The surface covered by this nanobody lay on the ribonuclease P protein component from Candidatus Woesebacteria. It took in a helix, the face of neighboring strands and nearby loops, mixing hydrophobic side chains with lysines. All the structures and binding effects that follow were computed, not measured.

The target sequence: MFARKFSIPRKEFTPIKKEGKLVQNNSFGALIRKREMLGNPRFSVVISNKVMKLSTHRNRIRRSFRDTLRRNWKKVDDGLDMIFLVKPGIEKLPVSEIMKEIEVFIDEKAYQKTSTKS

The starting nanobody: QVQLVETGGGSVQAGDSLTLSCAASERLLFVFTMGWYRQVPGKEREPVAALEIGGDDTNYADSVEGRFTISRDNAKNTMYLRMSSLKPEDTAVYYCAADFLDPDLRDPSYWGQGTQVTVSS

Residues are numbered sequentially along each chain, without an antibody numbering scheme. At the outset, the binder's CDR1 rested against the target's Leu22 and Lys87, CDR2 lay by Lys50 and Val51, and CDR3 reached between the helix and the strands.

## Valine 31 to leucine

The first mutant changed valine 31 to leucine in CDR1, where the valine had leaned on the target's Lys87. The modelled interaction got stronger, and this became the current lead. Leucine kept Lys87 and also reached the target's Leu22, Gln24, Gly29 and Leu85, so its extra length probably let it cover more of the strand face.

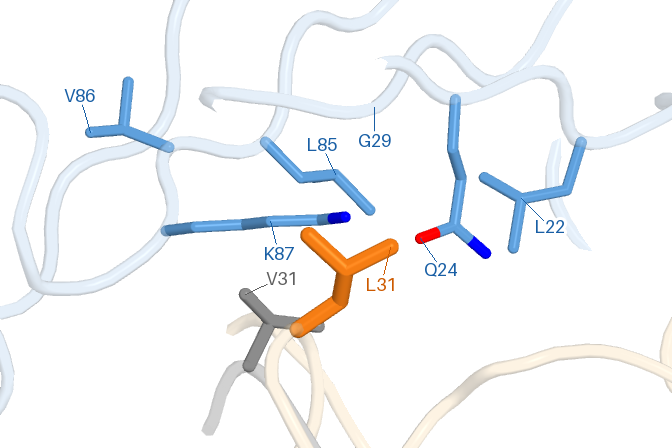
Valine 31 to leucine, with the old side chain gray, the new one orange, and target residues including Leu22, Gln24, Leu85 and Lys87 blue. Only one of the repeated predictions is pictured each time, with dashes for its possible hydrogen bonds; the text goes by what most predictions agree on, which may be fewer bonds.

## Phenylalanine 100 to tryptophan

In CDR3, the replacement was phenylalanine 100 to tryptophan. The phenylalanine had nestled among the target's Phe13, Lys17, Leu31, Val46, Ile83 and Leu85. This mutant was a poorer predicted binder and could not be placed reliably on the target. The double ring may have been too bulky for that hydrophobic hollow.

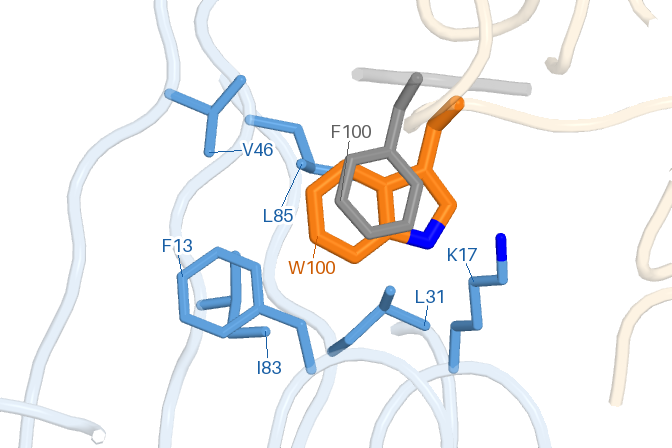
Phenylalanine 100 to tryptophan, near the target's Phe13, Lys17, Leu31 and Leu85.

## Serine 109 to glutamine

Next came serine 109 to glutamine, at a CDR3 residue that touched and hydrogen-bonded to the target's Lys17. The replacement was predicted to weaken binding greatly. No dependable pose emerged, but the longer side chain may have crowded the lysine.

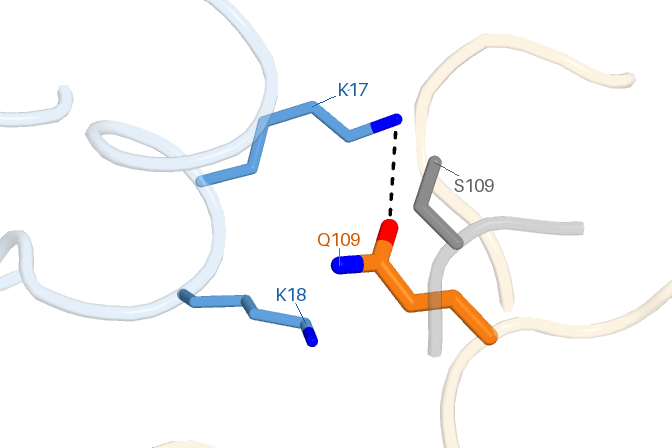
Serine 109 to glutamine, beside the target's Lys17 and Lys18.

## Positions 29, 32 and 101

This mutant combined leucine 29 to asparagine, phenylalanine 32 to lysine and leucine 101 to phenylalanine. The binder's Leu29 had no consistent contact, Phe32 lay against the target's Leu85, and Leu101 met the target's Phe13, Lys17 and Val46. The result was a far better predicted binder, and all three replacements passed into the current lead.

The pose shifted. Asn29 now met the target's Lys87 and Pro88, Lys32 had no lasting partner, and Phe101 settled among the target's Phe13, Lys17, Leu31, Ile83 and Leu85. The binder's Phe30 gained the target's Leu22, Gln24 and Leu85, while its Glu26 and Leu31 lost Leu22, and its Leu31 also left the target's Gly29. Aromatic rings plausibly covered the hydrophobic surface better in this arrangement, though no single replacement could take the credit.

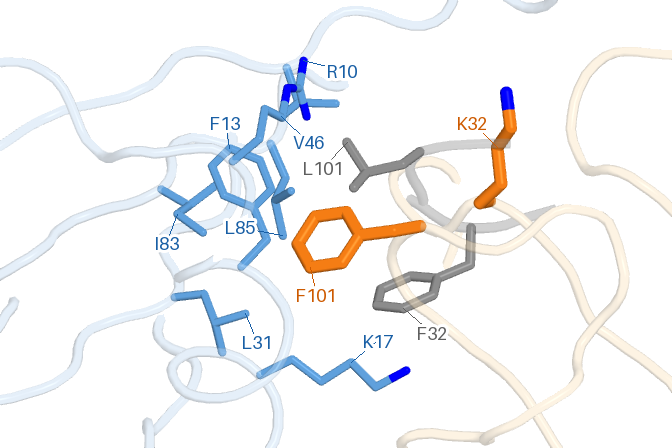
Leucine 101 to phenylalanine and phenylalanine 32 to lysine, with the target's Phe13, Lys17, Leu31, Ile83 and Leu85.

## Positions 27, 54 and 101

Arginine 27 to lysine, glycine 54 to asparagine and phenylalanine 101 to serine came together. Arg27 had grazed the target's Gln24, Gly54 had brushed its Lys50, Val51 and Lys53, and Phe101 had occupied the hollow by its Phe13. The modelled interaction got much weaker, and the pose became uncertain. Losing the ring was a likely cause, although the other replacements could have contributed.

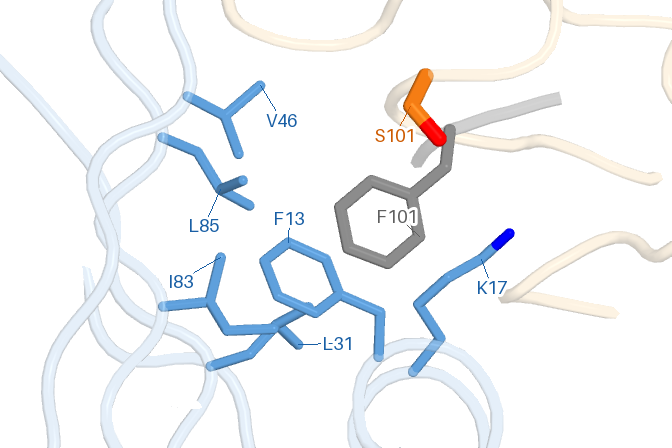
Phenylalanine 101 to serine, among the target's Phe13, Lys17, Leu31 and Ile83.

## Positions 54, 100 and 109

Another mutant joined glycine 54 to tyrosine, phenylalanine 100 to leucine and serine 109 to alanine. In the current lead, Gly54 skimmed the target's Lys50 loop, Phe100 covered its Leu22, Leu31 and Leu85, and Ser109 only grazed its Lys17. Together they were predicted to weaken binding sharply.

Tyr54 met the target's Lys50, Val51 and Pro88, Leu100 lost Leu22, Ala109 rested against Lys17, and the binder's Glu52 gained a salt bridge to Lys50. These contacts did not account for so large a loss.

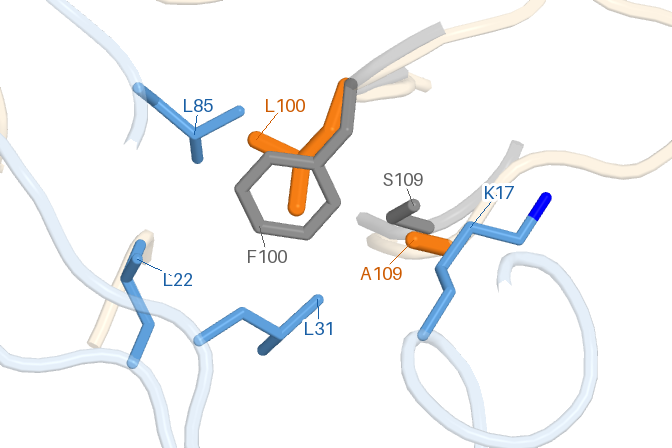
Phenylalanine 100 to leucine and serine 109 to alanine, with the target's Lys17, Leu22, Leu31 and Leu85.

## Positions 29, 100 and 109

Phenylalanine 100 to leucine and serine 109 to alanine returned, now with asparagine 29 to serine. Asn29 had touched the target's Lys87 and Pro88, Phe100 its strand leucines, and Ser109, faintly, its Lys17. This was a far poorer predicted binder, with no trustworthy pose. Trimming several side chains at once may have removed too much support.

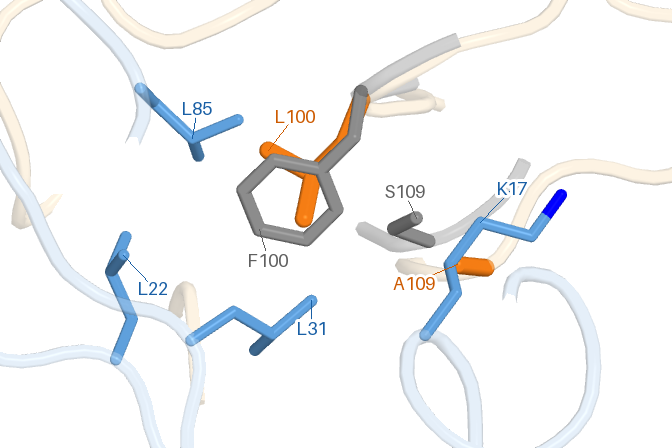
Phenylalanine 100 to leucine and serine 109 to alanine, near the target's Lys17, Leu22, Leu31 and Leu85.

## Glycine 54 to histidine

Glycine 54 to histidine altered the CDR2 residue that brushed the target's Lys50, Val51 and Lys53. The modelled interaction got far weaker. Histidine nonetheless lay against the target's Lys50, Val51 and Pro88, and the binder's Glu52 traded packing against Lys50 for a salt bridge. Glycine permits backbone shapes that other residues resist, and the loop may have needed one.

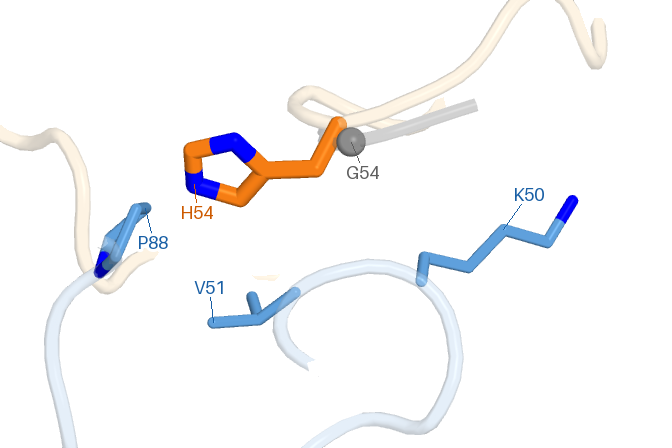
Glycine 54 to histidine, beside the target's Lys50, Val51 and Pro88.

## Asparagine 29 to lysine

Asparagine 29 to lysine changed the CDR1 residue resting on the target's Lys87 and Pro88. It was predicted to weaken binding severely, and the binder's placement was left in doubt. A positive charge so near Lys87 may have been repelled.

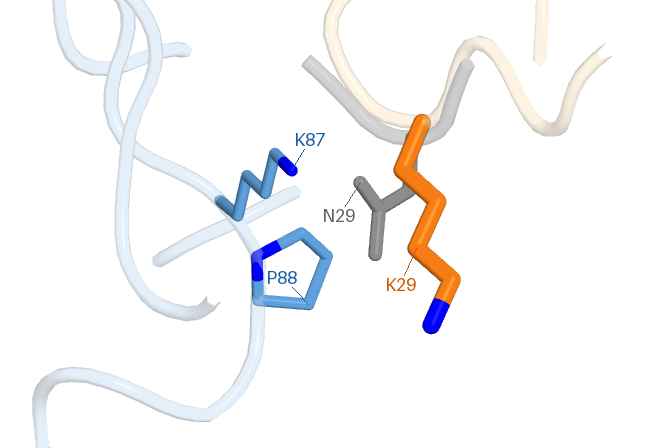
Asparagine 29 to lysine, facing the target's Lys87 and Pro88.

## Asparagine 29 to methionine

The same contact with Lys87 and Pro88 was probed by asparagine 29 to methionine. The mutant was a poorer predicted binder. Methionine kept both partners, while the binder's Phe100 lost the target's Leu22 and its Ser109 drew against Lys17. A compact polar amide perhaps suited this spot better than a long hydrophobic chain.

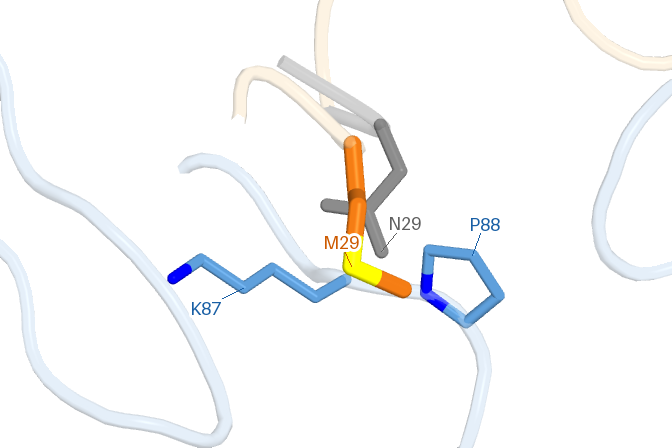
Asparagine 29 to methionine, with the target's Lys87 and Pro88.

## Phenylalanine 100 to leucine

Phenylalanine 100 to leucine was then made alone, at the ring covering the target's Leu22, Leu31 and Leu85. Predicted binding was essentially unchanged, and the current lead kept phenylalanine. Leucine retained only Leu85, suggesting that a medium-sized hydrophobic side chain sufficed here.

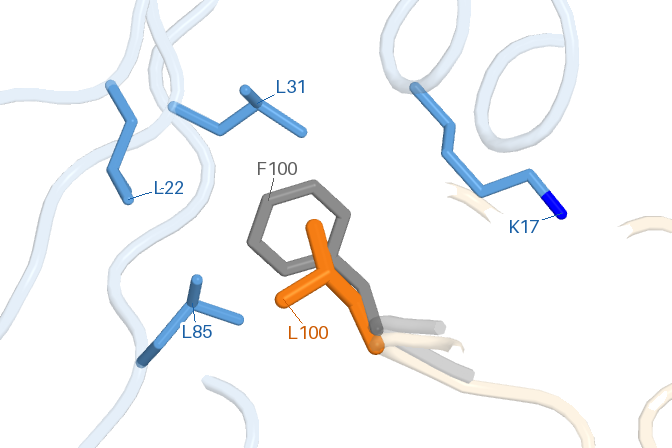
Phenylalanine 100 to leucine, with the target's Lys17, Leu22, Leu31 and Leu85.

## Phenylalanine 30 to leucine

In CDR1, phenylalanine 30 to leucine replaced a ring spread across the target's Leu22, Gln24, Leu85 and Lys87. The modelled interaction got much weaker, and no convincing pose was found. Leucine's particular shape may have fitted poorly, but there were no reliable contacts to show how.

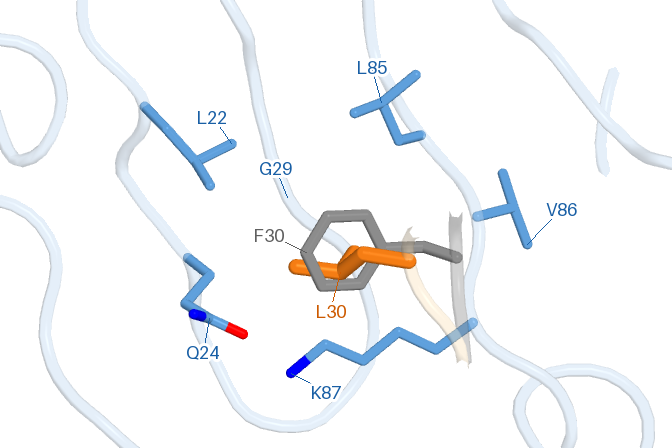
Phenylalanine 30 to leucine, over the target's Leu22, Gln24, Leu85 and Lys87.

## Asparagine 29 to serine

On its own, asparagine 29 to serine shortened the side chain touching the target's Lys87 and Pro88. This was predicted to weaken binding. Serine held Pro88 but lost Lys87, so polarity without asparagine's reach was apparently not enough.

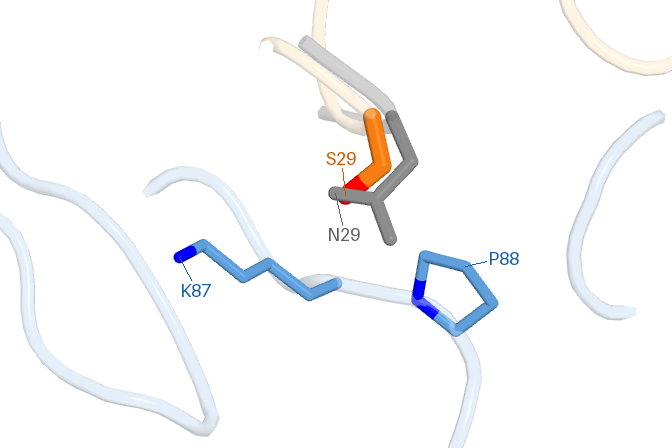
Asparagine 29 to serine, next to the target's Lys87 and Pro88.

## Phenylalanine 101 to threonine

Phenylalanine 101 to threonine changed the CDR3 ring seated among the target's Phe13, Lys17, Leu31, Ile83 and Leu85. A far poorer predicted binder resulted, without a credible pose. As with serine earlier, a small polar side chain probably left the hydrophobic hollow unfilled.

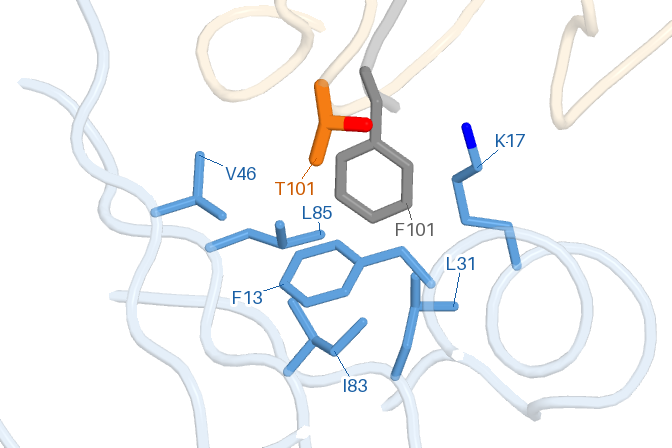
Phenylalanine 101 to threonine, among the target's Phe13, Lys17, Leu31, Ile83 and Leu85.

## Serine 109 to alanine

Serine 109 to alanine was made singly, where the serine only grazed the target's Lys17. It was predicted to strengthen binding and entered the current lead. Alanine sat against Lys17, its methyl group probably suiting the lysine's hydrocarbon stem without glutamine's bulk. In the earlier combinations, the accompanying replacements had apparently masked this benefit.

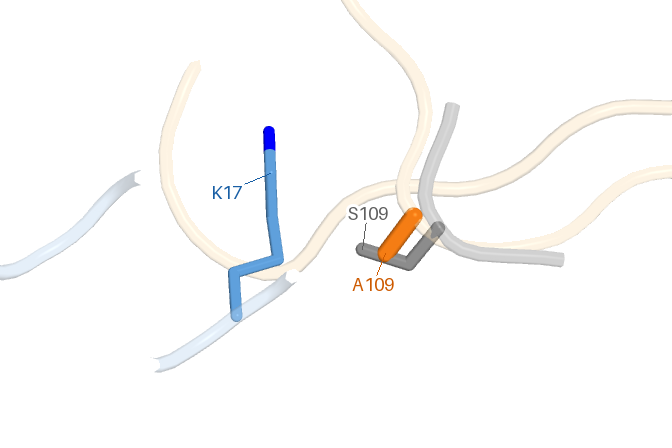
Serine 109 to alanine, beside the target's Lys17.

## Phenylalanine 30 to valine

Phenylalanine 30 to valine revisited the ring on the target's Leu22, Gln24, Leu85 and Lys87. The modelled interaction stayed about as strong, and phenylalanine remained in the current lead. Valine kept Gln24 and Lys87, the binder's Lys32 gained a hydrogen bond to the target's Ser48, and its Phe100 lost Lys17. That new bond may have offset the lost packing. Side-chain size alone could not explain why valine was tolerated when leucine was not.

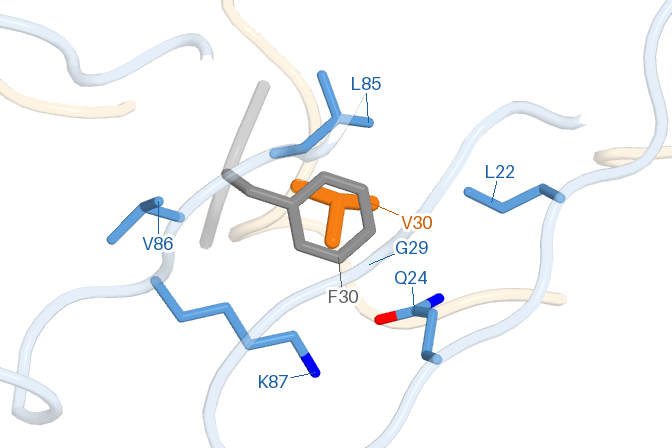
Phenylalanine 30 to valine, over the target's Leu22, Gln24, Leu85 and Lys87.

## Glycine 54 to histidine, with Ala109

Glycine 54 to histidine was repeated on the current lead, whose glycine lightly touched the target's Lys50 and Val51. The modelled interaction got weaker. Histidine again met Lys50, Val51 and Pro88, and the binder's Glu52 again swapped packing for a salt bridge to Lys50. Added contact did not help, consistent with a loop that preferred glycine.

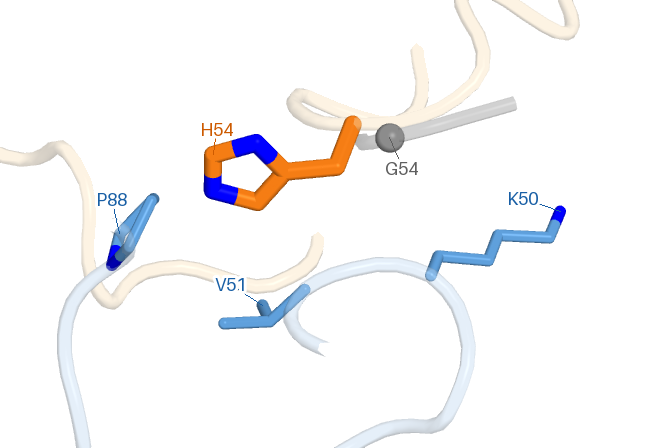
Glycine 54 to histidine, near the target's Lys50, Val51 and Pro88.

## Glutamate 26 to alanine

Glutamate 26 to alanine replaced a CDR1 residue hydrogen-bonded to the target's Gln24. It was predicted to weaken binding greatly. Alanine made no persistent contact, although the binder's Phe101 gained packing with the target's Val46 and Leu85. The hydrogen bond probably steadied this edge, and the negative charge may also have suited a lysine-rich target.

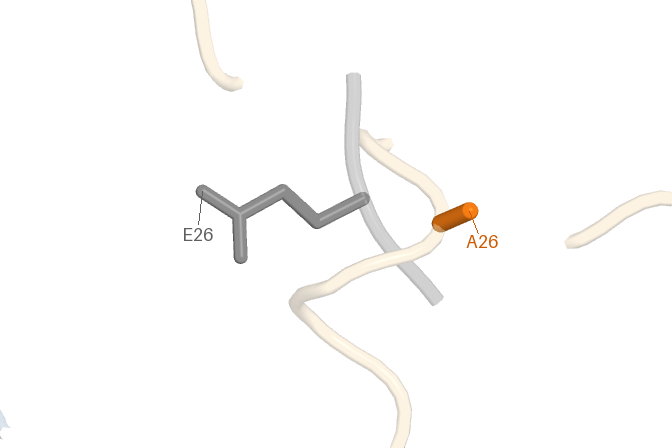
Glutamate 26 to alanine, with the old binder laid onto the new pose and no target residue close enough to be drawn.

## What the target asked of a binder

The best design overall carried Asn29, Leu31, Lys32, Phe101 and Ala109. It was a far better predicted binder than the starting nanobody, and its interface was modelled with confidence.

Its sequence: QVQLVETGGGSVQAGDSLTLSCAASERLNFLKTMGWYRQVPGKEREPVAALEIGGDDTNYADSVEGRFTISRDNAKNTMYLRMSSLKPEDTAVYYCAADFFDPDLRDPAYWGQGTQVTVSS

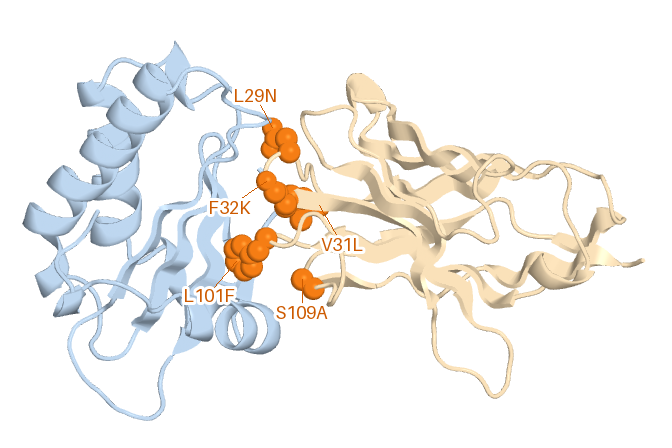
The final complex, with the target pale blue, the binder pale orange and the side chains that differ from the start as orange spheres.

The predictions favored a hydrophobic center, with the binder's Phe101 against the target's Phe13, Lys17, Leu31 and Ile83, and its Phe100 and Phe30 over the target's Leu22 and Leu85. Leucine was tolerated at binder position 100 and valine at 30. Around that center, they favored Asn29 against the target's Lys87 and Pro88, Glu26 bonded to its Gln24, a small Ala109 beside its Lys17, and glycine at 54.

Acidic binder residues answered the target's lysines, with salt bridges from Asp57 to Lys50, Asp99 to Lys17 and Asp107 to Lys18. Asp107 also made a backbone hydrogen bond to Lys17, and Glu52 lay against Lys50, though none of these four positions was varied.

The predictions argued against small polar residues at binder position 101, tryptophan at 100, leucine at 30, glutamine at 109, alanine at 26, a bulky ring at 54, and lysine, methionine or serine at 29.